# Redesigning a minibinder against a Methylosinus RelE/ParE toxin

The target is a type II toxin-antitoxin system RelE/ParE family toxin from Methylosinus.

Target sequence: MVSPRNRHNEARCADRAPQQENRPLNVPVLWQDQAIADLDRILDYIERESPQGALTMARAIREGADVLLSEYSKIGRRGRVAGTRELVITRTPFVLVYRLRRSPQRVEILRLLHGAQKWPSEKKRR

Starting minibinder: DLEEFFEELPPEIQREIKRKLKKKSPKALEILEKVLKGEKPKSEEEQQNLGEAVGLMIYYKIKQNQ

Predicted structure:
Amino acid sequence: MVSPRNRHNEARCADRAPQQENRPLNVPVLWQDQAIADLDRILDYIERESPQGALTMARAIREGADVLLSEYSKIGRRGRVAGTRELVITRTPFVLVYRLRRSPQRVEILRLLHGAQKWPSEKKRR
Amino acid sequence: DLEEFFEELPPEIQREIKRKLKKKSPKALEILEKVLKGEKPKSEEEQQNLGEAVGLMIYYKIKQNQ
Repeated sequence: MVSPRNRHNEARCADRAPQQENRPLNVPVLWQDQAIADLDRILDYIERESPQGALTMARAIREGADVLLSEYSKIGRRGRVAGTRELVITRTPFVLVYRLRRSPQRVEILRLLHGAQKWPSEKKRR
Repeated sequence: DLEEFFEELPPEIQREIKRKLKKKSPKALEILEKVLKGEKPKSEEEQQNLGEAVGLMIYYKIKQNQ
């Protein structure tokens, strides 16, 4: 029988944030399937030359996006596709494409593009 | 949060980020320093200027972990 009901860190967190609530400070950041696939494709490309570099880059991109877009969702410029925003990772060829959603409020990461990639895709079969 | 993300970078990297922003994107440095003091961006334009600092922060996070 397991009932580890102890001190409630959750209750303390809730008490710590009774501030102004006009806007949530941290909205969820959700990576859509295509963005995950984009990340995997980029990692596969880099991994051939540096497997460890690919893993550390993936972690830095995920961590940075999750933390920073959660707090400041409008740091990306309005994107080429209506309704999207783009955050350039400076000094790299990478661009995060995302959108802001409501009901519930969230950031949805749509794509992670390498600078030479075409997006949105033109008419093609594959 | 952004302050923690920036503060976890080595101090020399923190200085390098500020130095590059001062030269290339002074408005990005201005808003970064306000946010580090606990202020919030007042407009969408200020948030977009902060985005240049964010891009550099992610770049250096990549390099630090290589």

All structures and outcomes here are computed predictions, with no experimental check.

## Along the binder's fourth helix

The first trial makes the substitutions Glu44His/Val54Phe, both in the binder's fourth helix. Glu44 forms salt bridges with the target's Arg78 and Arg85 and rests against its Lys74, while Val54 sits against target Leu68 and Ile75. With this pair, the binder is predicted to bind far worse. The model cannot place it with confidence, so there are no new contacts to read. Losing the acid could be responsible, as could crowding by the phenylalanine ring.

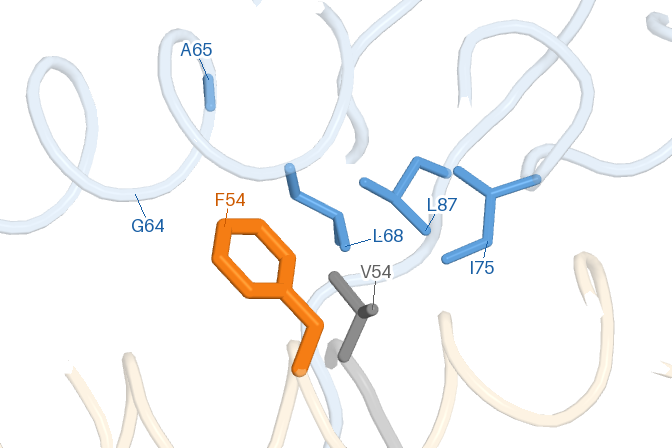
Val54Phe near target Leu68, Ile75 and Leu87, with the old side chain in gray, the new one in orange and target residues in blue. In every panel, a dashed line is a polar contact in that particular model; a bond that most other predictions lack is treated as absent in the text.

Next comes Gly51Arg/Leu56Ile/Ile62Val. Gly51 grazes the target's Ile75 and Leu87, Leu56 lies against its Thr90, and Ile62 meets its Met57 and Ala60. There is reason to expect much weaker binding. Again no reliable arrangement emerges. A long, charged arginine may not fit where glycine faced hydrophobic residues, but its effect cannot be separated from the others, and the starting design stays.

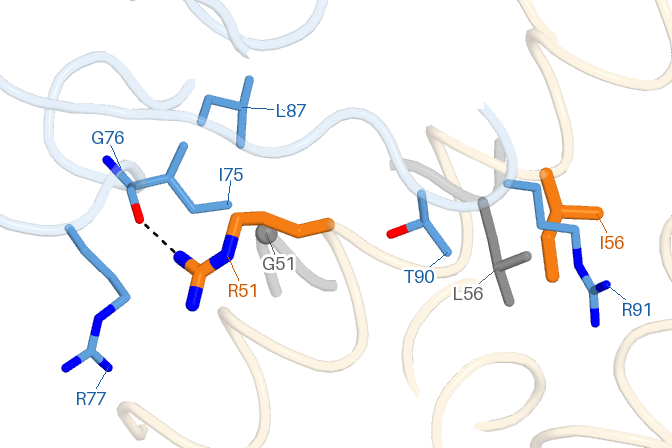
Gly51Arg and Leu56Ile, with target Ile75, Arg77, Leu87, Thr90 and Arg91.

## The N-terminus and target Glu71

Asp1Ser changes the binder's first residue, whose negative charge sits close to that of target Glu71. Per the model, binding improves, making this the best design so far. Ser1 only brushes the target's Val67 and Glu71, and binder Val54 picks up contact with target Leu87. The likely benefit is relief from repulsion, since the serine itself contributes little contact.

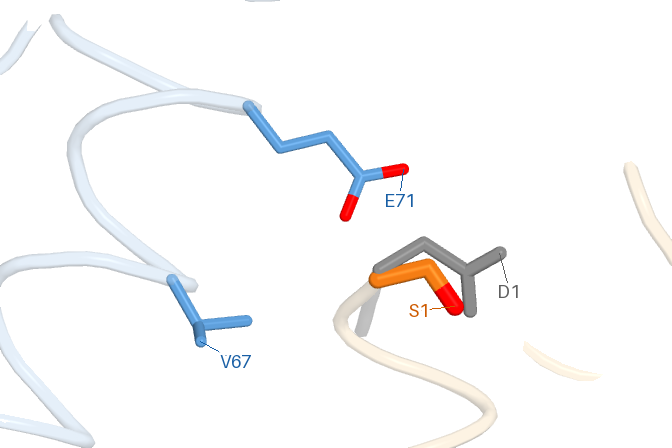
Asp1Ser beside target Val67 and Glu71.

Ser1Lys replaces that lightly touching serine with a long, positive side chain. The computed verdict is unfavorable, so Ser1 stays. Lys1 skims the target's Asn26, Val67 and Glu71 without forming a salt bridge, and binder Asn65 loses its backbone hydrogen bond to target Thr56. A chain end may be too mobile to hold a charge pair, though the contacts do not settle the cause.

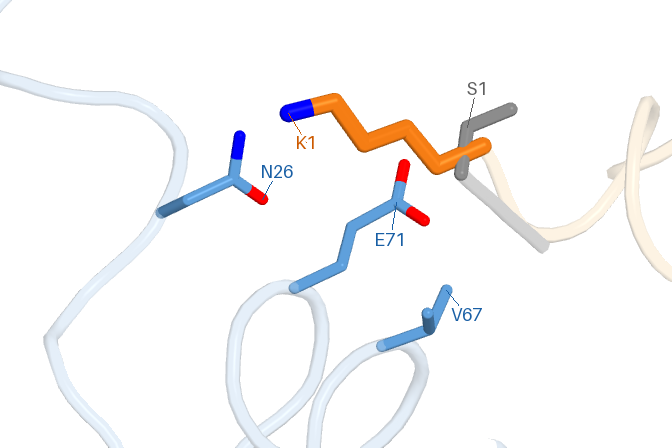
Ser1Lys with target Asn26, Val67 and Glu71.

## The target's arginines and its Met57 patch

Glu44Gln keeps the side chain's size but removes the charge that, in the best design so far, pairs with target Arg85. The binder ends up with far worse predicted binding, and Glu44 is retained. Gln44 makes only glancing contact with target Arg78. Nearby, binder Gln47 loses its hold on target Tyr72 and Ile75 and its hydrogen bond to the Lys74 backbone. The salt bridge probably helps seat this end of the helix.

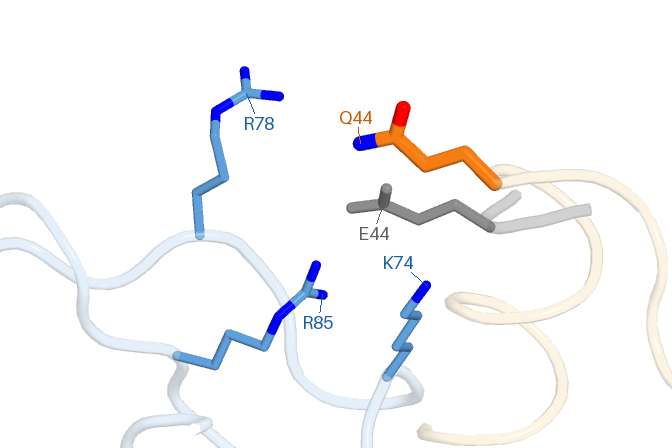
Glu44Gln with target Lys74, Arg78 and Arg85.

Lys20Tyr/Leu56Gln alters two binder residues facing the same target loop. Lys20, in the second helix, puts a positive charge near target Arg91, and Leu56 leans on Thr90 and Arg91. Binding is expected to weaken, and the pair is dropped. Both new side chains rest against Thr90 and Arg91, and binder Tyr60 gains a hydrogen bond to Arg91. However, binder Phe5 loses contact with target Glu63, and Leu50 with target Ile75. Those losses, or a polar group in place of leucine, may outweigh the relief of repulsion.

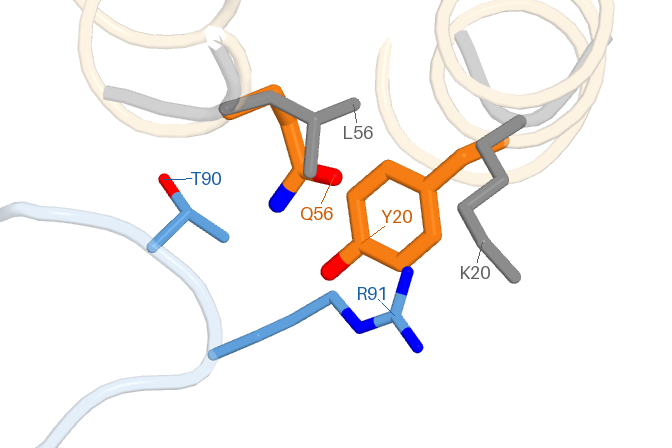
Leu56Gln and Lys20Tyr beside target Thr90 and Arg91.

Lys20Glu/Gln47Tyr/Ile62Met spans the interface. Lys20 still faces target Arg91. Gln47 touches the target's Tyr72, Lys74 and Ile75 and hydrogen-bonds to the Lys74 backbone, while Ile62 covers its Met57, Ala60 and Ile61. Modelled binding moves upward, and this becomes the best design so far.

Glu20 turns a repulsion into a salt bridge with Arg91. Tyr47 lies against Lys74 and Ile75, and neighboring binder Gln48 now hydrogen-bonds to the target backbone at Lys74, Gly76 and Arg77. The flexible Met62 keeps the isoleucine's partners and also reaches target Thr92 and Phe94. Each change could plausibly help, but none can be credited alone.

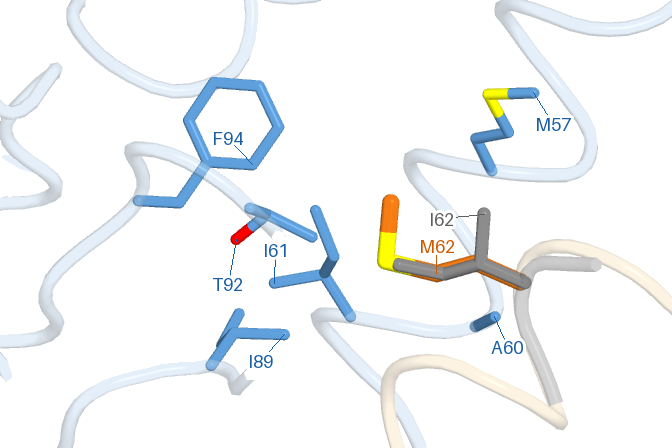
Ile62Met among target Met57, Ala60, Ile61, Thr92 and Phe94.

## Around target Tyr72

Leu2Met swaps one hydrophobic residue for another in the binder's first helix. Leu2 nestles against target Leu68 and Tyr72, and its backbone hydrogen-bonds to Glu71. The predicted effect is neutral, so Leu2 remains. Met2 reproduces these contacts, suggesting that either side chain covers the patch adequately.

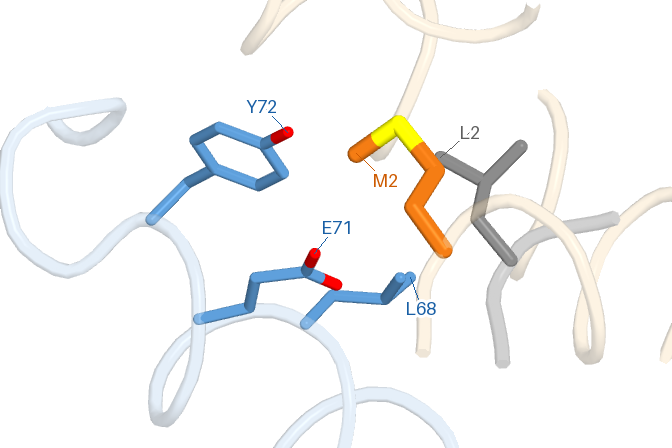
Leu2Met with target Leu68, Glu71 and Tyr72.

Lys40Pro falls in the binder loop before the fourth helix, where the lysine touches target Pro24. In the prediction, the binder ends up binding about as well as before, and the substitution is not kept. Pro40 grazes target Tyr72, and binder Tyr47 gains contact with that ring. Meanwhile, hydrogen bonds from binder Gln48 to target Lys74 and from binder Glu52 to target Thr90 disappear. The gains and losses may simply cancel.

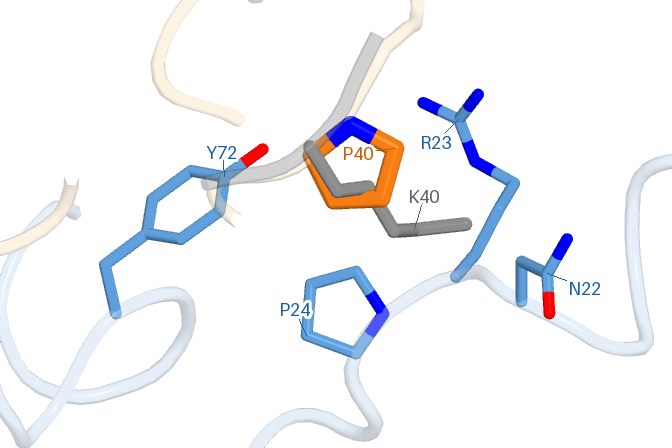
Lys40Pro with target Asn22, Arg23, Pro24 and Tyr72.

## The fourth helix against target Leu68, Ile75 and Thr90

Tyr47Met/Gln48Glu/Met62Leu changes both ends of the helix. Tyr47 covers target Lys74 and Ile75, Gln48 bonds to the backbone of that loop, and Met62 spreads from target Met57 to Phe94. There is reason to expect far weaker binding, so all are discarded.

Met47 keeps the tyrosine's partners and adds Tyr72, but Glu48 loses the backbone hydrogen bonds, and Leu62 reaches only Met57 and Ala60. Binder Lys63 also ends up near the like-charged target Arg91. Glutamate cannot donate hydrogen bonds as glutamine's amide does, which may matter alongside the reduced coverage at position 62.

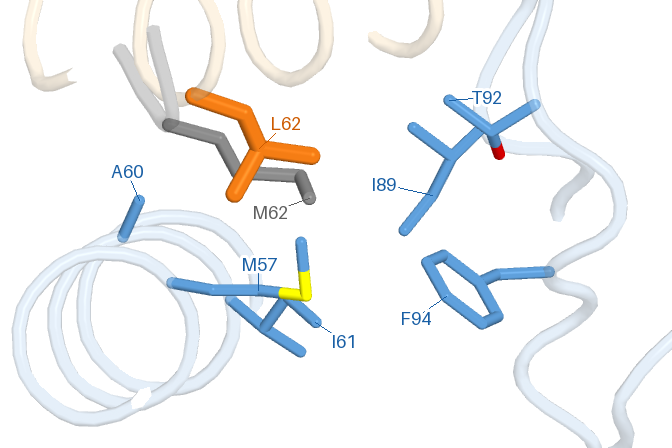
Met62Leu with target Met57, Ala60, Ile61, Thr92 and Phe94.

In Val54Ala/Met57Leu, the valine presses on target Leu68 and Ile75, while the binder's Met57 by now has no consistent target partner. Per the model, binding strengthens, and the pair joins the best design so far. Ala54 touches those residues only lightly, and Leu57 has no lasting contact either. The contacts do not explain the gain. Alanine may let the helix settle more comfortably, and both new residues suit helices well.

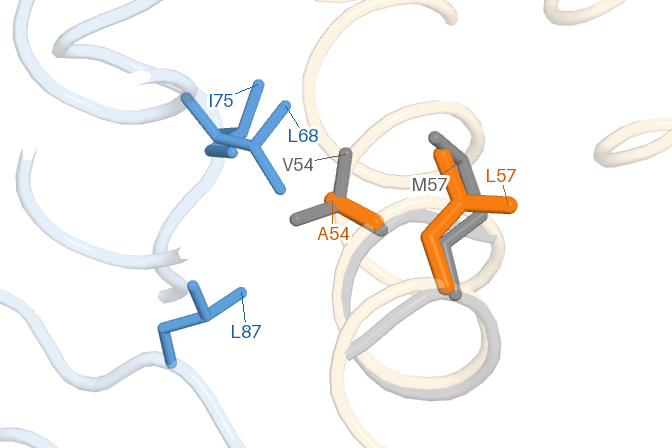
Val54Ala and Met57Leu, with target Leu68, Ile75 and Leu87.

The next trial is Gly55Thr/Leu56Asp/Met62Phe. Gly55 makes a backbone-to-backbone hydrogen bond with target Thr90. Leu56 rests on Thr90 and bonds to it through its own backbone, and Met62 covers the target's Met57 patch. The computed call is strongly unfavorable, and nothing is carried forward.

Thr55 contacts target Leu87 and Ile89 and hydrogen-bonds to Val88 and Thr90, while Asp56 forms a salt bridge with Arg91. But Phe62 shifts toward target Gly53 and Thr56, keeping only Met57 of its old partners. Binder Phe5 also loses target Leu68, and binder Tyr59 loses target Thr92. The added bulk may displace the helix at a cost the new polar contacts cannot repay.

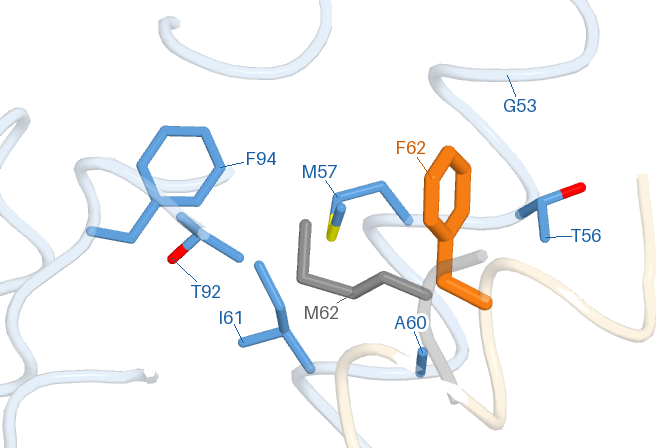
Met62Phe with target Gly53, Thr56, Met57, Ala60 and Phe94.

Leu2Phe/Glu52Ser/Gly55Phe replaces the leucine lying on target Leu68 and Tyr72, along with two residues whose backbones bond to target Thr90. The binder is predicted to bind far worse, and the set is dropped.

Ser52 keeps its hydrogen bond, as does Phe2 with target Glu71, but Phe2 no longer covers Leu68 and Tyr72. Phe55 wedges among the target's Gly64, Ala65, Leu68, Leu87 and Ile89, and the Thr90 bonds from binder positions 55 and 56 vanish. Binder Phe5 and Lys61 also lose target Leu68 and Ala60, respectively. As with threonine, a side chain at position 55 may prevent a close approach, though neither is tested alone.

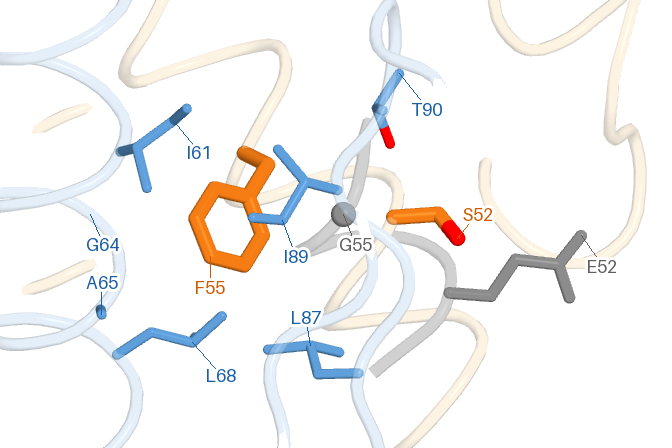
Gly55Phe and Glu52Ser, with target Gly64, Leu68, Leu87, Ile89 and Thr90.

## Across the interface, from target Glu71 to Arg91

Leu2Asp/Glu44Asp/Tyr60Leu involves widely separated sites. Leu2 sits on target Leu68 and Tyr72, Glu44 now only brushes target Arg85, and Tyr60 hydrogen-bonds to target Arg91. Binding is expected to be much weaker, so the best design so far is unchanged. Asp2 stays in place but brings a charge onto a hydrophobic patch beside the like-charged Glu71. Neither the shorter Asp44 nor Leu60 holds a consistent contact. Any of these could contribute to the drop.

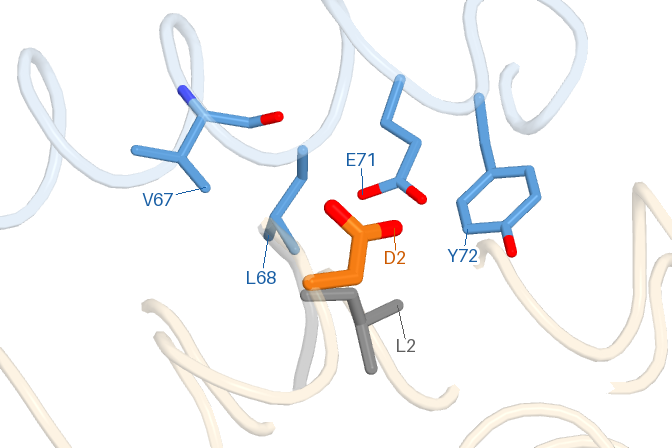
Leu2Asp with target Val67, Leu68, Glu71 and Tyr72.

Ala54Met lengthens the small binder residue that lightly touches target Leu68 and Ile75. Modelled binding moves downward, and Ala54 stays. Met54 lies against both and reaches Tyr72, while binder Glu8 comes close to the negative charge of target Glu63. Together with the phenylalanine and alanine trials, this suggests there is little spare room here, even for a hydrophobic side chain.

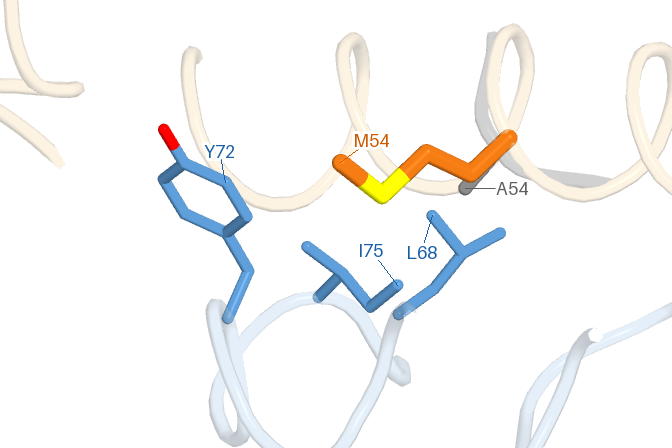
Ala54Met with target Leu68, Tyr72 and Ile75.

Glu52Pro changes a residue within the fourth helix whose backbone hydrogen-bonds to target Thr90. The predicted effect is strongly unfavorable, and Glu52 is kept. The bond survives, and binder Lys40 even gains a salt bridge with target Glu71 and a hydrogen bond to Tyr72, so the contacts do not account for the result. Proline lacks the backbone NH that a helix relies on and may strain this one.

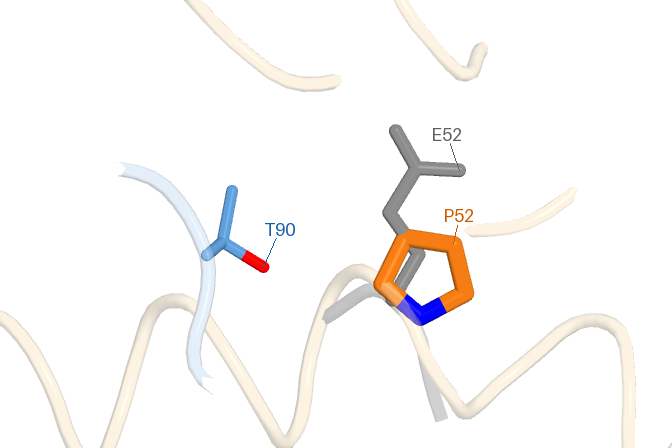
Glu52Pro beside target Thr90.

## What this target wants from a binder

The best design overall carries Asp1Ser/Lys20Glu/Gln47Tyr/Val54Ala/Met57Leu/Ile62Met. It is predicted to bind far better than the starting design, with a confidently modelled interface.

Final sequence: SLEEFFEELPPEIQREIKRELKKKSPKALEILEKVLKGEKPKSEEEYQNLGEAAGLLIYYKMKQNQ

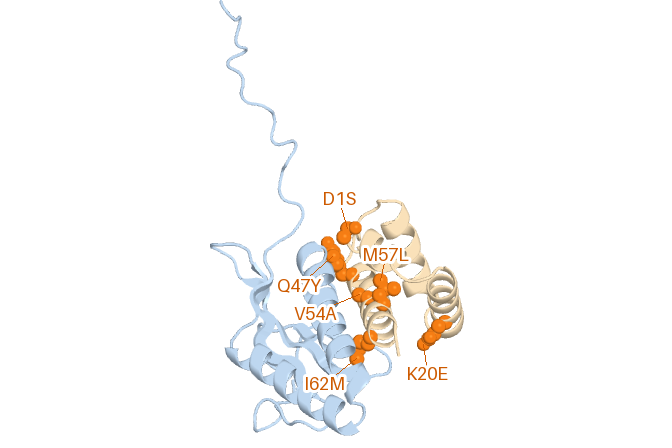
The whole final complex, with the target in pale blue, the binder in pale orange and side chains that differ from the start as orange spheres.

The predictions favor hydrophobic cover over the target's Leu68, Tyr72 and Ile75, supplied by binder Leu2, Phe5, Val35, Pro41, Tyr47, Leu50 and Ile58. Methionine serves about as well as leucine at position 2. At position 62, methionine reaches across to target Phe94, which leucine and phenylalanine do not. The middle of the fourth helix appears to need small residues: alanine at 54, and glycine at 55, where the backbone meets target Thr90.

Among polar residues, the predictions favor a small, neutral side chain at position 1 and a glutamate kept at 44, near target Arg85. They also support glutamate at 20 and tyrosine at 60 facing target Arg91, and glutamine at 48 bonding to the target's Lys74–Arg77 backbone, although these are only changed in combination with other positions.

The predictions argue against acids beside target Glu71, bulk at binder positions 51, 54 and 55, and proline at 52. Several designs gain contacts yet lose predicted binding, so added contacts seem worthwhile only when the fourth helix can stay closely seated.